# Tuning a minibinder against a CGNR zinc finger protein

A tryptophan, wedged in sequence between an arginine and a cysteine, stands out in a largely polar loop of our target, a bacterial zinc finger CGNR domain-containing protein. That loop, a second loop near the N-terminus and the neighboring helices make up the site for a 74-residue minibinder.

Target sequence: METVQAAPLPDGIPELAIVGGDLALDFANTVDDPLGPRRFDHLADYRALLVWAQRVGLLTSGLPLLDLAAEQPPEAAAVVRRAAQLRDALNLIFGQVIDGVPTDEGWRQLRPFVVEAIDRADLVDATPAWELAELRSPLWPVAHQAYVLLTGPDLPRVKRCAACPWLFVDGSRNGSRRWCSMEICGTSQKISRYVARRAERRSR

Starting binder: MLKIIFELTTKKKKYKVDVNVKDYLIPQFRAALPDPDKLKKFLLQQILNSYDPDDFFDPDDVVSIKILSVKEIN

The two are predicted to dock like this:
């Protein structure tokens, strides 16, 4: 019998923790263990995507897009798969940044999403704006924000949580934040210190 | 963006704390306002986003939180 370090499933997307400090990282964090063997995707269907988009202020109401999805079930399912591909790209490129390795593959995967977002953006007071009226449209502000993060001053502050694979922007003065969540990963602080001490002893 | 100023009461001391909340998080803040436990979790997460938590206080000692002001900023 194997001990599994899976976070308890939330009561769906309405309860999923939003802890990344950046819209694009919070989208990436809708998948547990994104690159590992215990991968779990909280965005199970198109409705879950819309609930998430409402929680992060992209939509006032998901009902218009939900109605559109009901008229076009295969297209809505394709957007859910596209959303999964975007999260794979986000986890890849920010992982490469964190690890200090070349980002070529991550950018190759992310770039088409960024291009689509820019193609569909209006400029309002030198700020991109989107009408979120197409099934894929909730992905556009997310992809654009990923580009903003990649090219902006916060990139050196992007970190992986010490206790889980989630990503966050460390806004602390000394860059000393180690956990994505006070409630969940802060509680496991002792476990993380124990693992680090074991790894240090092994390296001798 | 919102600047939120709040009083944080611990077992030992009261603090006046400010955090900046990005626009995309405002719906979560508003949803948390009527539920003291959700509001506590939300504001403690914003402290973690903005401060060095090991140098500030022990989160397990937090007894209560009271909003003092909420202002829009650029």
């Amino acid at each position: 019998m194997e001990t599994v370090q899976a976070a308890p499933l939330p009561d769906g997307i309405p309860e999923l923790a939003i802890v990344g400090g950046d819209l694009a990282l919070d989208f990436a964090n809708t998948v547990d263990d994104p690159l590992g063997p215990r991968r779990f995707d909280h965005l199970a269907d198109y409705r879950a995507l819309l609930v998430w988009a409402q929680r992060v202020g992209l939509l006032t109401s998901g009902l218009p897009l939900l109605d559109l999805a009901a008229e076009q079930p295969p297209e809505a399912a394709a957007v859910v798969r596209r959303a999964a591909q975007l999260r794979d790209a986000l986890n890849l490129i920010f992982g490469q940044v964190i690890d200090g390795v070349p980002t070529d593959e991550g950018w190759r995967q992310l770039r088409p999403f960024v291009v689509e977002a820019i193609d569909r953006a209006d400029l309002v007071d030198a700020t991109p704006a989107w009408e979120l009226a197409e099934l894929r449209s909730p992905l556009w502000p997310v992809a654009h924000q990923a580009y903003v993060l990649l090219t902006g001053p916060d990139l050196p502050r992007v970190k992986r949580c010490a206790a889980c694979p989630w990503l966050f922007v460390d806004g602390s003065r000394n860059g000393s934040r180690r956990w994505c969540s006070m409630e969940i990963c802060g509680t496991s602080q002792k476990i993380s210190r124990y693992v680090a001490r074991r790894a240090e002893r092994r390296s001798r | 963006m919102l600047k939120i100023i709040f009083e944080l009461t611990t077992k030992k001391k009261k603090y006046k704390v400010d955090v900046n909340v990005k626009d995309y998080l405002i719906p979560q803040f508003r949803a948390a306002l009527p539920d003291p436990d959700k509001l506590k979790k939300f504001l403690l997460q914003q402290i973690l986003n903005s401060y060095d938590p090991d140098d500030f206080f022990d989160p397990d000692d937090v007894v209560s939180i009271k909003i003092l002001s909420v202002k829009e900023i650029n």

Every structure and change in binding described here is a computational prediction, with no experimental observation behind it. Each candidate is made from, and compared with, the best design so far, called the parent.

At the start, Y24 in the binder's first helix lies against target G21, D22, L23 and V56 and hydrogen bonds to D26. The binder's second helix presents Q45, L48 and N49 to the loop containing the tryptophan, target W179, then leads into a loop of its own.

## P53L

Predicted affinity is higher with P53L, which becomes the parent. The proline in the binder's loop has no lasting contact with the target, whereas leucine reaches V195 on a target helix, and the pose shifts. Pairing these hydrophobic side chains is a plausible benefit, though freeing the backbone from proline's ring may also matter.

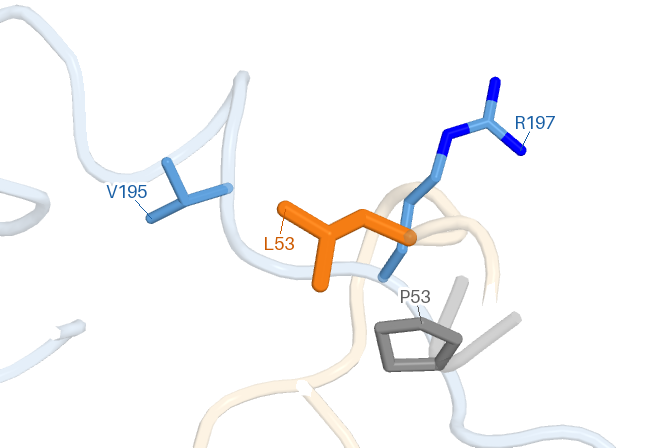
P53L near target V195 and R197, with the old side chain in gray, the new one in orange and target residues in blue. Each close-up shows one of several predicted models, with close polar atoms joined by dashes; the text follows the consensus of the predictions, so the two can differ.

## D54E

D54E outperforms the parent in silico and is kept. The loop aspartate has backbone hydrogen bonds with target R197 and R198 and a salt bridge to R197, while the longer glutamate finds no regular partner. Those losses do not explain an improvement. However, the binder moves again and its L53 meets target M182, so the benefit may lie in the new placement.

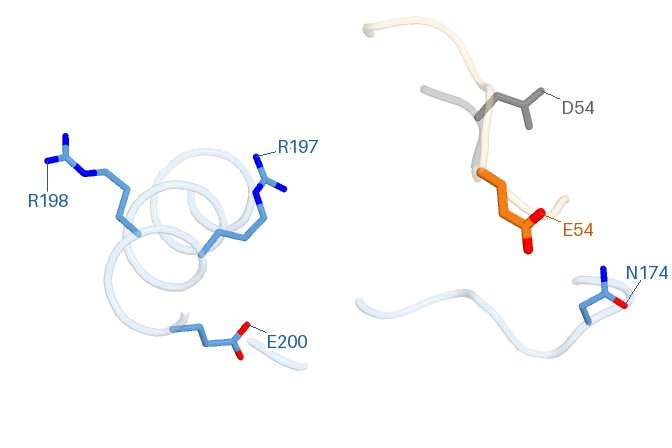
D54E with target N174, R197, R198 and E200.

## L48H/S50A/E54D

The combination L48H/S50A/E54D is predicted to bind worse, so the parent stays. In the second helix, histidine adds hydrogen bonds to target R177 and the W179 backbone but gives up leucine's contact with M182. Binder A50 and D54 only graze the target. Nearby, binder D52 loses its hydrogen bonds to target S172 and N174, a possible cost that this candidate cannot pin on one mutation.

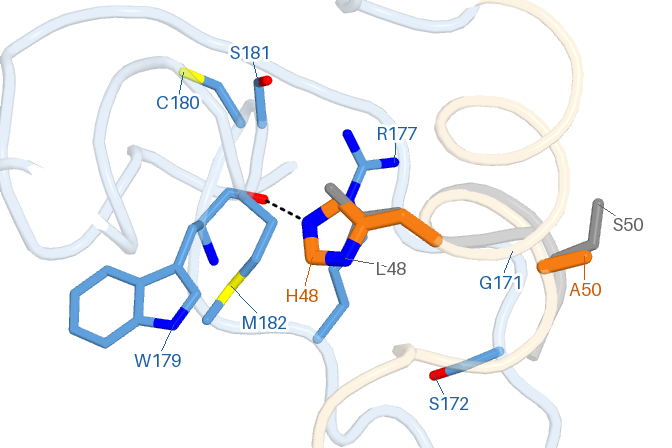
L48H and S50A beside target G171, S172, R177 and W179 through M182.

## L48H

On its own, L48H underperforms in silico and is set aside. Histidine again bonds to target R177 and the W179 backbone, this time holding M182 but not S181. Binder D52 loses its bond to target S172, and binder P59 comes away from M182. In this parent, the added polar contacts apparently do not repay the disturbance around them.

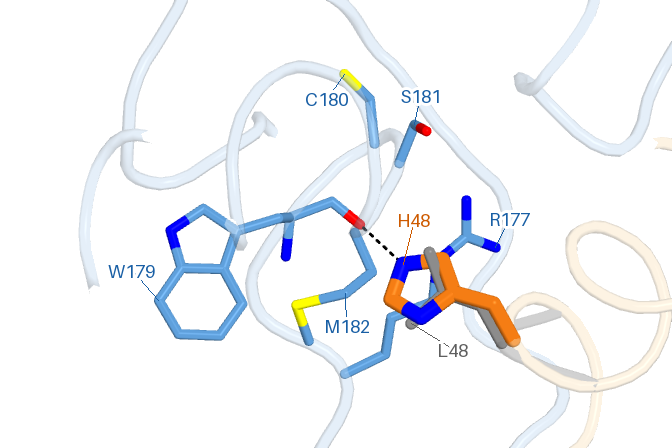
L48H against target R177, W179, S181 and M182.

## K22T/Q28R/L53I

Predicted affinity is far lower for K22T/Q28R/L53I, and the candidate is dropped. In the parent, K22 bonds to the backbone of target G21, Q28 skims target I18 and R55, and L53 rests on target M182. The mutant cannot be placed reliably. Threonine may lack lysine's reach, or isoleucine's branching may strain the loop, but the effects cannot be separated.

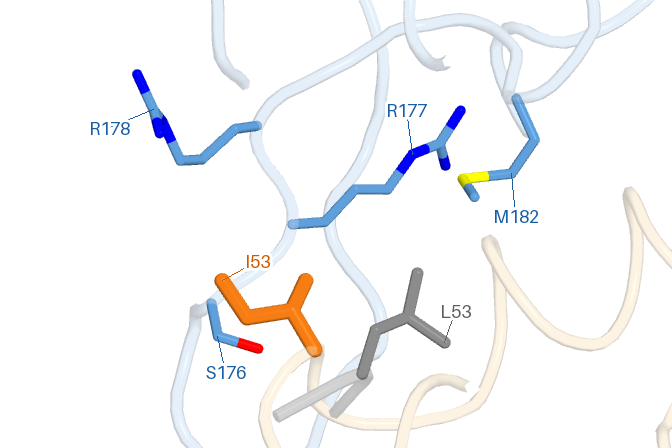
L53I overlaid on the parent's pose, near target S176, R177, R178 and M182.

## L48H/S50A/D52G

L48H/S50A/D52G is predicted to bind better, and all three mutations carry forward. Histidine now keeps leucine's packing against target R177, S181 and M182 while bonding to R177 and the W179 backbone. A50, like the serine before it, makes only slight contact. Glycine surrenders the aspartate's hydrogen bonds to target S172, N174 and S176, but binder E54 now leans on target R177 and bonds to the backbone of R178 and W179.

Glycine's flexibility may let the loop rearrange around the histidine, although D52G is not tested alone. A mutation that is expected to hurt by itself can still belong to a favorable combination.

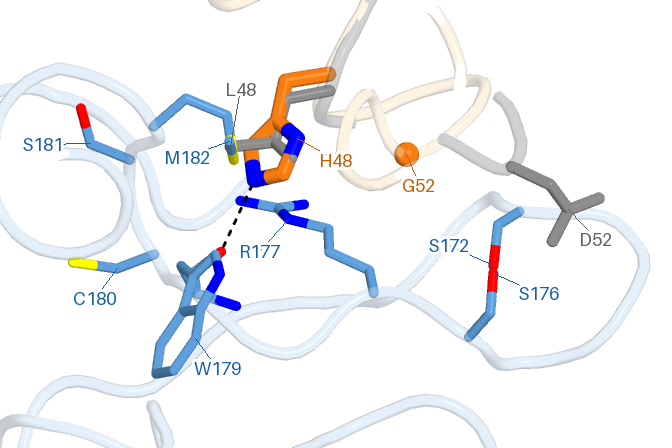
L48H and D52G with target S172, S176, R177 and W179 through M182.

## Y24I/H48Q/G52T

Y24I/H48Q/G52T underperforms by a wide margin in silico and is discarded. No dependable pose emerges, so only the old contacts offer clues. Isoleucine lacks the ring and hydroxyl that tyrosine brings to target G21, D22, L23, D26 and V56. Glutamine replaces the ring lying along target R177 and M182, and threonine restricts a flexible loop position. Any of these could contribute.

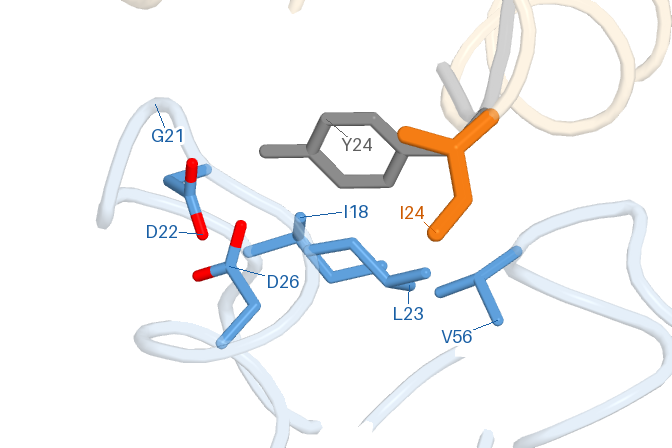
Y24I overlaid on the parent's pose, among target I18, G21, D22, L23, D26 and V56.

## E54D/D55L

Together, E54D/D55L is expected to help, and this candidate becomes the parent. Position 54 leaves target R177, R178, W179 and M182 to hydrogen bond with N174 and S176, small polar residues well suited to aspartate. Binder L53 also gains a backbone bond to target S176 while leaving M182, and H48 loses its hydrogen bond to target R177. L55 merely brushes target V195, where D55 had no stable contact.

Aspartate at 54 fared less well earlier, when D52 was present. It may now fill the place that D52 vacated, though removing the charge at 55 could matter too.

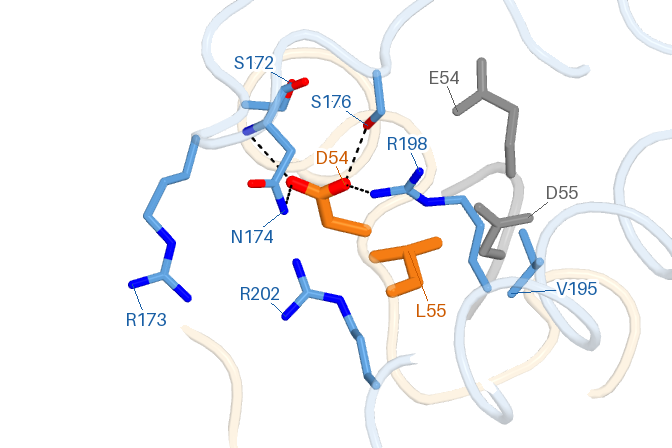
E54D/D55L with the earlier binder overlaid on the new pose, near target N174, S176, V195 and R198.

## N49Y

N49Y is predicted to bind far worse and is not kept. In the parent, this second-helix asparagine shares a backbone hydrogen bond with target G171, and both bonds to and rests against R177. With tyrosine, the binder has no convincing placement. The likely reason is that a bulky ring cannot fit where the compact amide does.

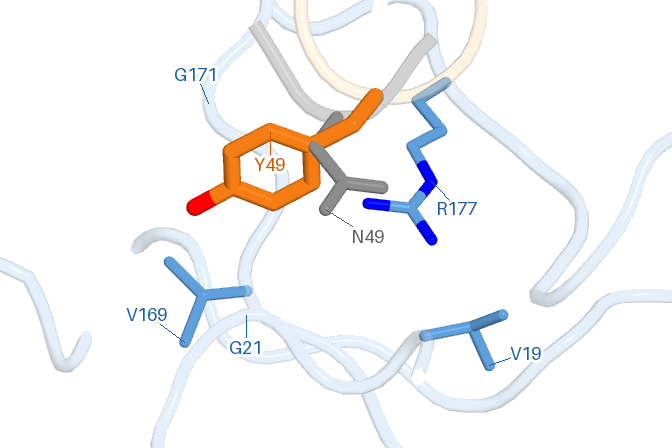
N49Y among target V19, G21, V169, G171 and R177.

## K3R

Predicted affinity is essentially unchanged by K3R, so the parent retains lysine. Neither side chain at this position in the binder's first strand engages the target consistently, and the swap preserves the positive charge.

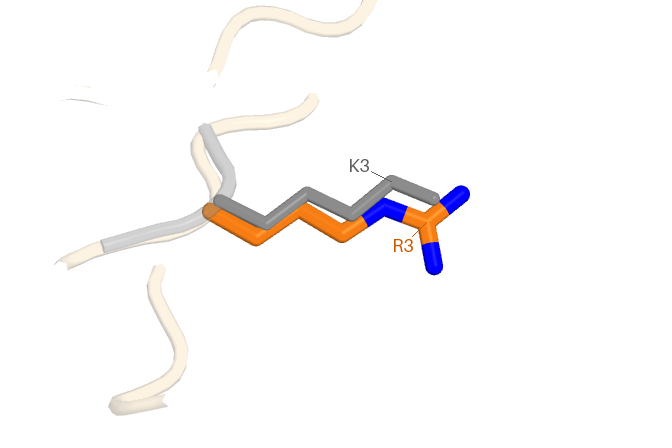
K3R, with no target residue close enough to draw.

## H48D

H48D is expected to hurt badly, and histidine stays. Aspartate still touches target M182 but loses the packing on R177 and the bond to the W179 backbone. The pose shifts, binder A50 loses its backbone bond with target S172, and binder D54 loosens its hold on target N174. An acid beside an arginine might look attractive, yet no salt bridge appears. Shape and packing seem to count for more here.

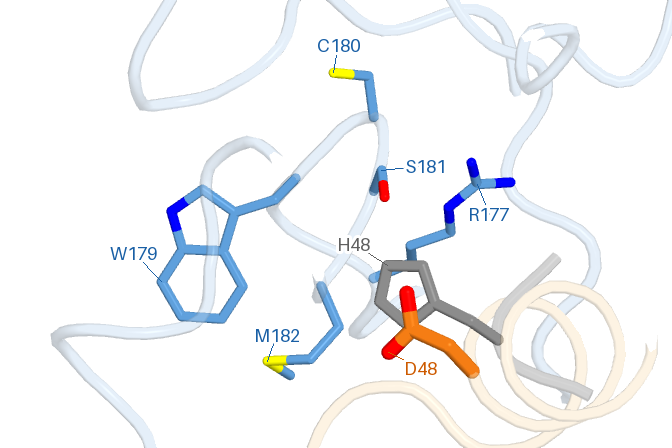
H48D beside target R177 and W179 through M182.

## H48R/L55Q

With H48R/L55Q, predicted affinity is much lower, and neither mutation is retained. The complex is too uncertain to read new contacts from. Because H48 is closely engaged with target R177, W179 and M182 while L55 hardly reaches V195, suspicion falls on the long, positive arginine placed next to target R177. The pair does not establish that.

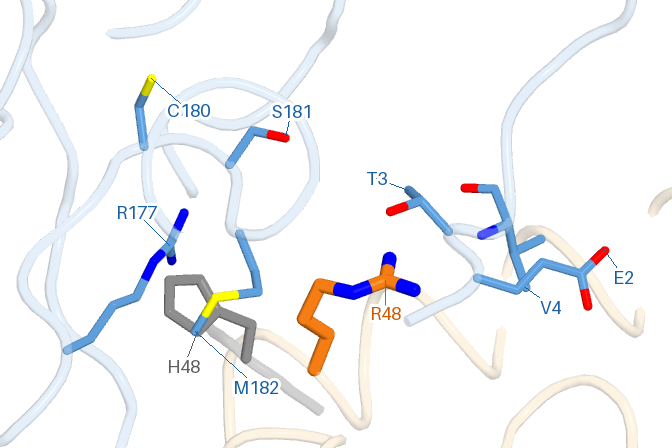
H48R with target E2, T3, V4, R177 and C180 through M182.

## Y24F/N49Y/L53Y

Y24F/N49Y/L53Y heavily underperforms in silico, leaving the parent in place. Its binding geometry is unresolved. Phenylalanine removes the hydroxyl available for bonding near target D26, and tyrosine at 53 enlarges a leucine already nestled against target S176, W179, I191 and Y194. Since N49Y alone causes a large predicted loss, we learn little about either companion.

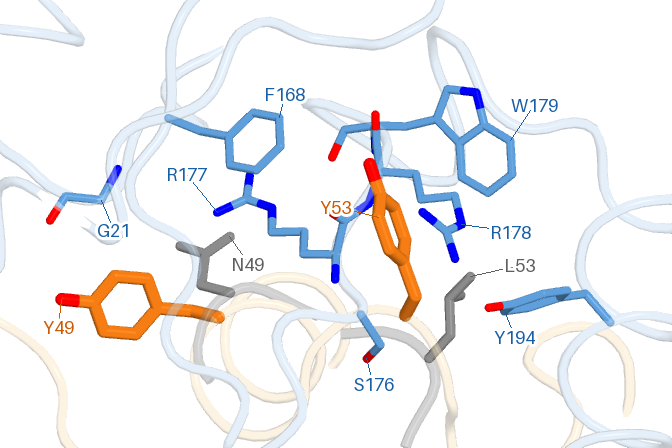
N49Y and L53Y overlaid on the parent's pose, near target G21, S176, R177, W179 and Y194.

## Q45H

Q45H is predicted to bind worse and is passed over. From the second helix, glutamine spans both target loops, touching V19 while bonding to S181 and the C180 backbone. Histidine keeps V19 and bonds to its backbone, but releases C180 and S181. Binder H48 also loses its bond to target W179. The flexible amide seems the better bridge.

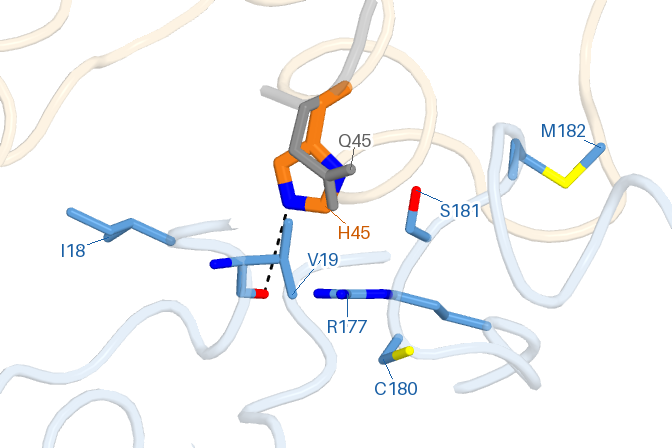
Q45H with target I18, V19, R177, C180, S181 and M182.

## K22P

Predicted affinity is sharply lower with K22P, so lysine remains. This loop position loses its hydrogen bond to the backbone of target G21, and proline offers nothing in exchange. Proline also constrains the backbone, which could disturb the approach to the binder's first helix and add to the loss.

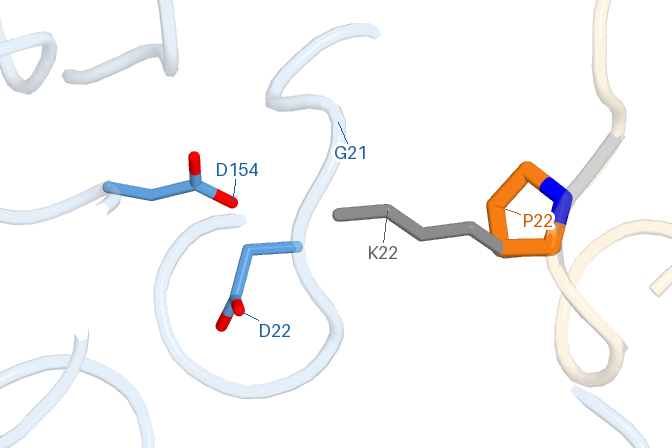
K22P near target G21, D22 and D154.

## The final design

The best design is the one produced by E54D/D55L, and its predicted binding is far better than the starting binder's. Overall it carries L48H/S50A/D52G/P53L/D55L, with position 54 back at its original aspartate.

Final binder: MLKIIFELTTKKKKYKVDVNVKDYLIPQFRAALPDPDKLKKFLLQQIHNAYGLDLFFDPDDVVSIKILSVKEIN

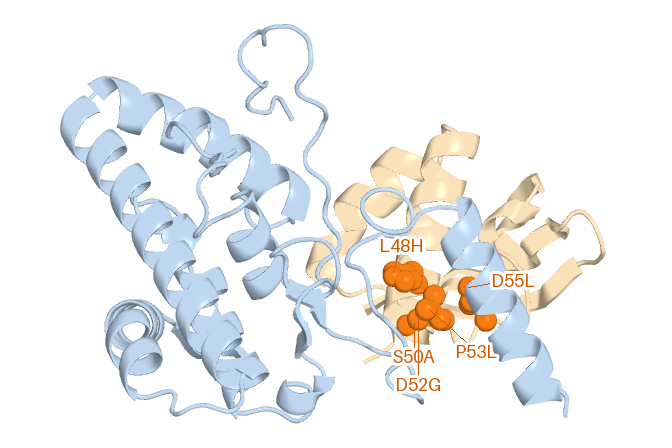
The whole final complex, with the target in pale blue, the binder in pale orange and side chains that differ from the start as orange spheres.

## What this target wants

At the target's N-terminal loop, the predictions favor keeping binder K22 and Y24, which offer hydrogen bonds to the backbone and an aromatic surface for packing. The case for Y24 rests mainly on its contacts, since it is never mutated alone.

Along the target's G171 to M182 stretch, they favor polar side chains of well-matched size: a bridging glutamine at binder position 45, a compact asparagine at 49 and, alongside A50 and G52, a histidine at 48. In the binder loop that follows, they favor leucine at 53 against target W179, I191 and Y194, and, with G52 and L55 present, aspartate at 54 for target N174 and S176.

The predictions argue against proline at binder position 22, histidine at 45, aspartate at 48 and tyrosine at 49. They also favor treating positions 48 through 55 as a unit, because the preferred side chain at one appears to depend on its neighbors.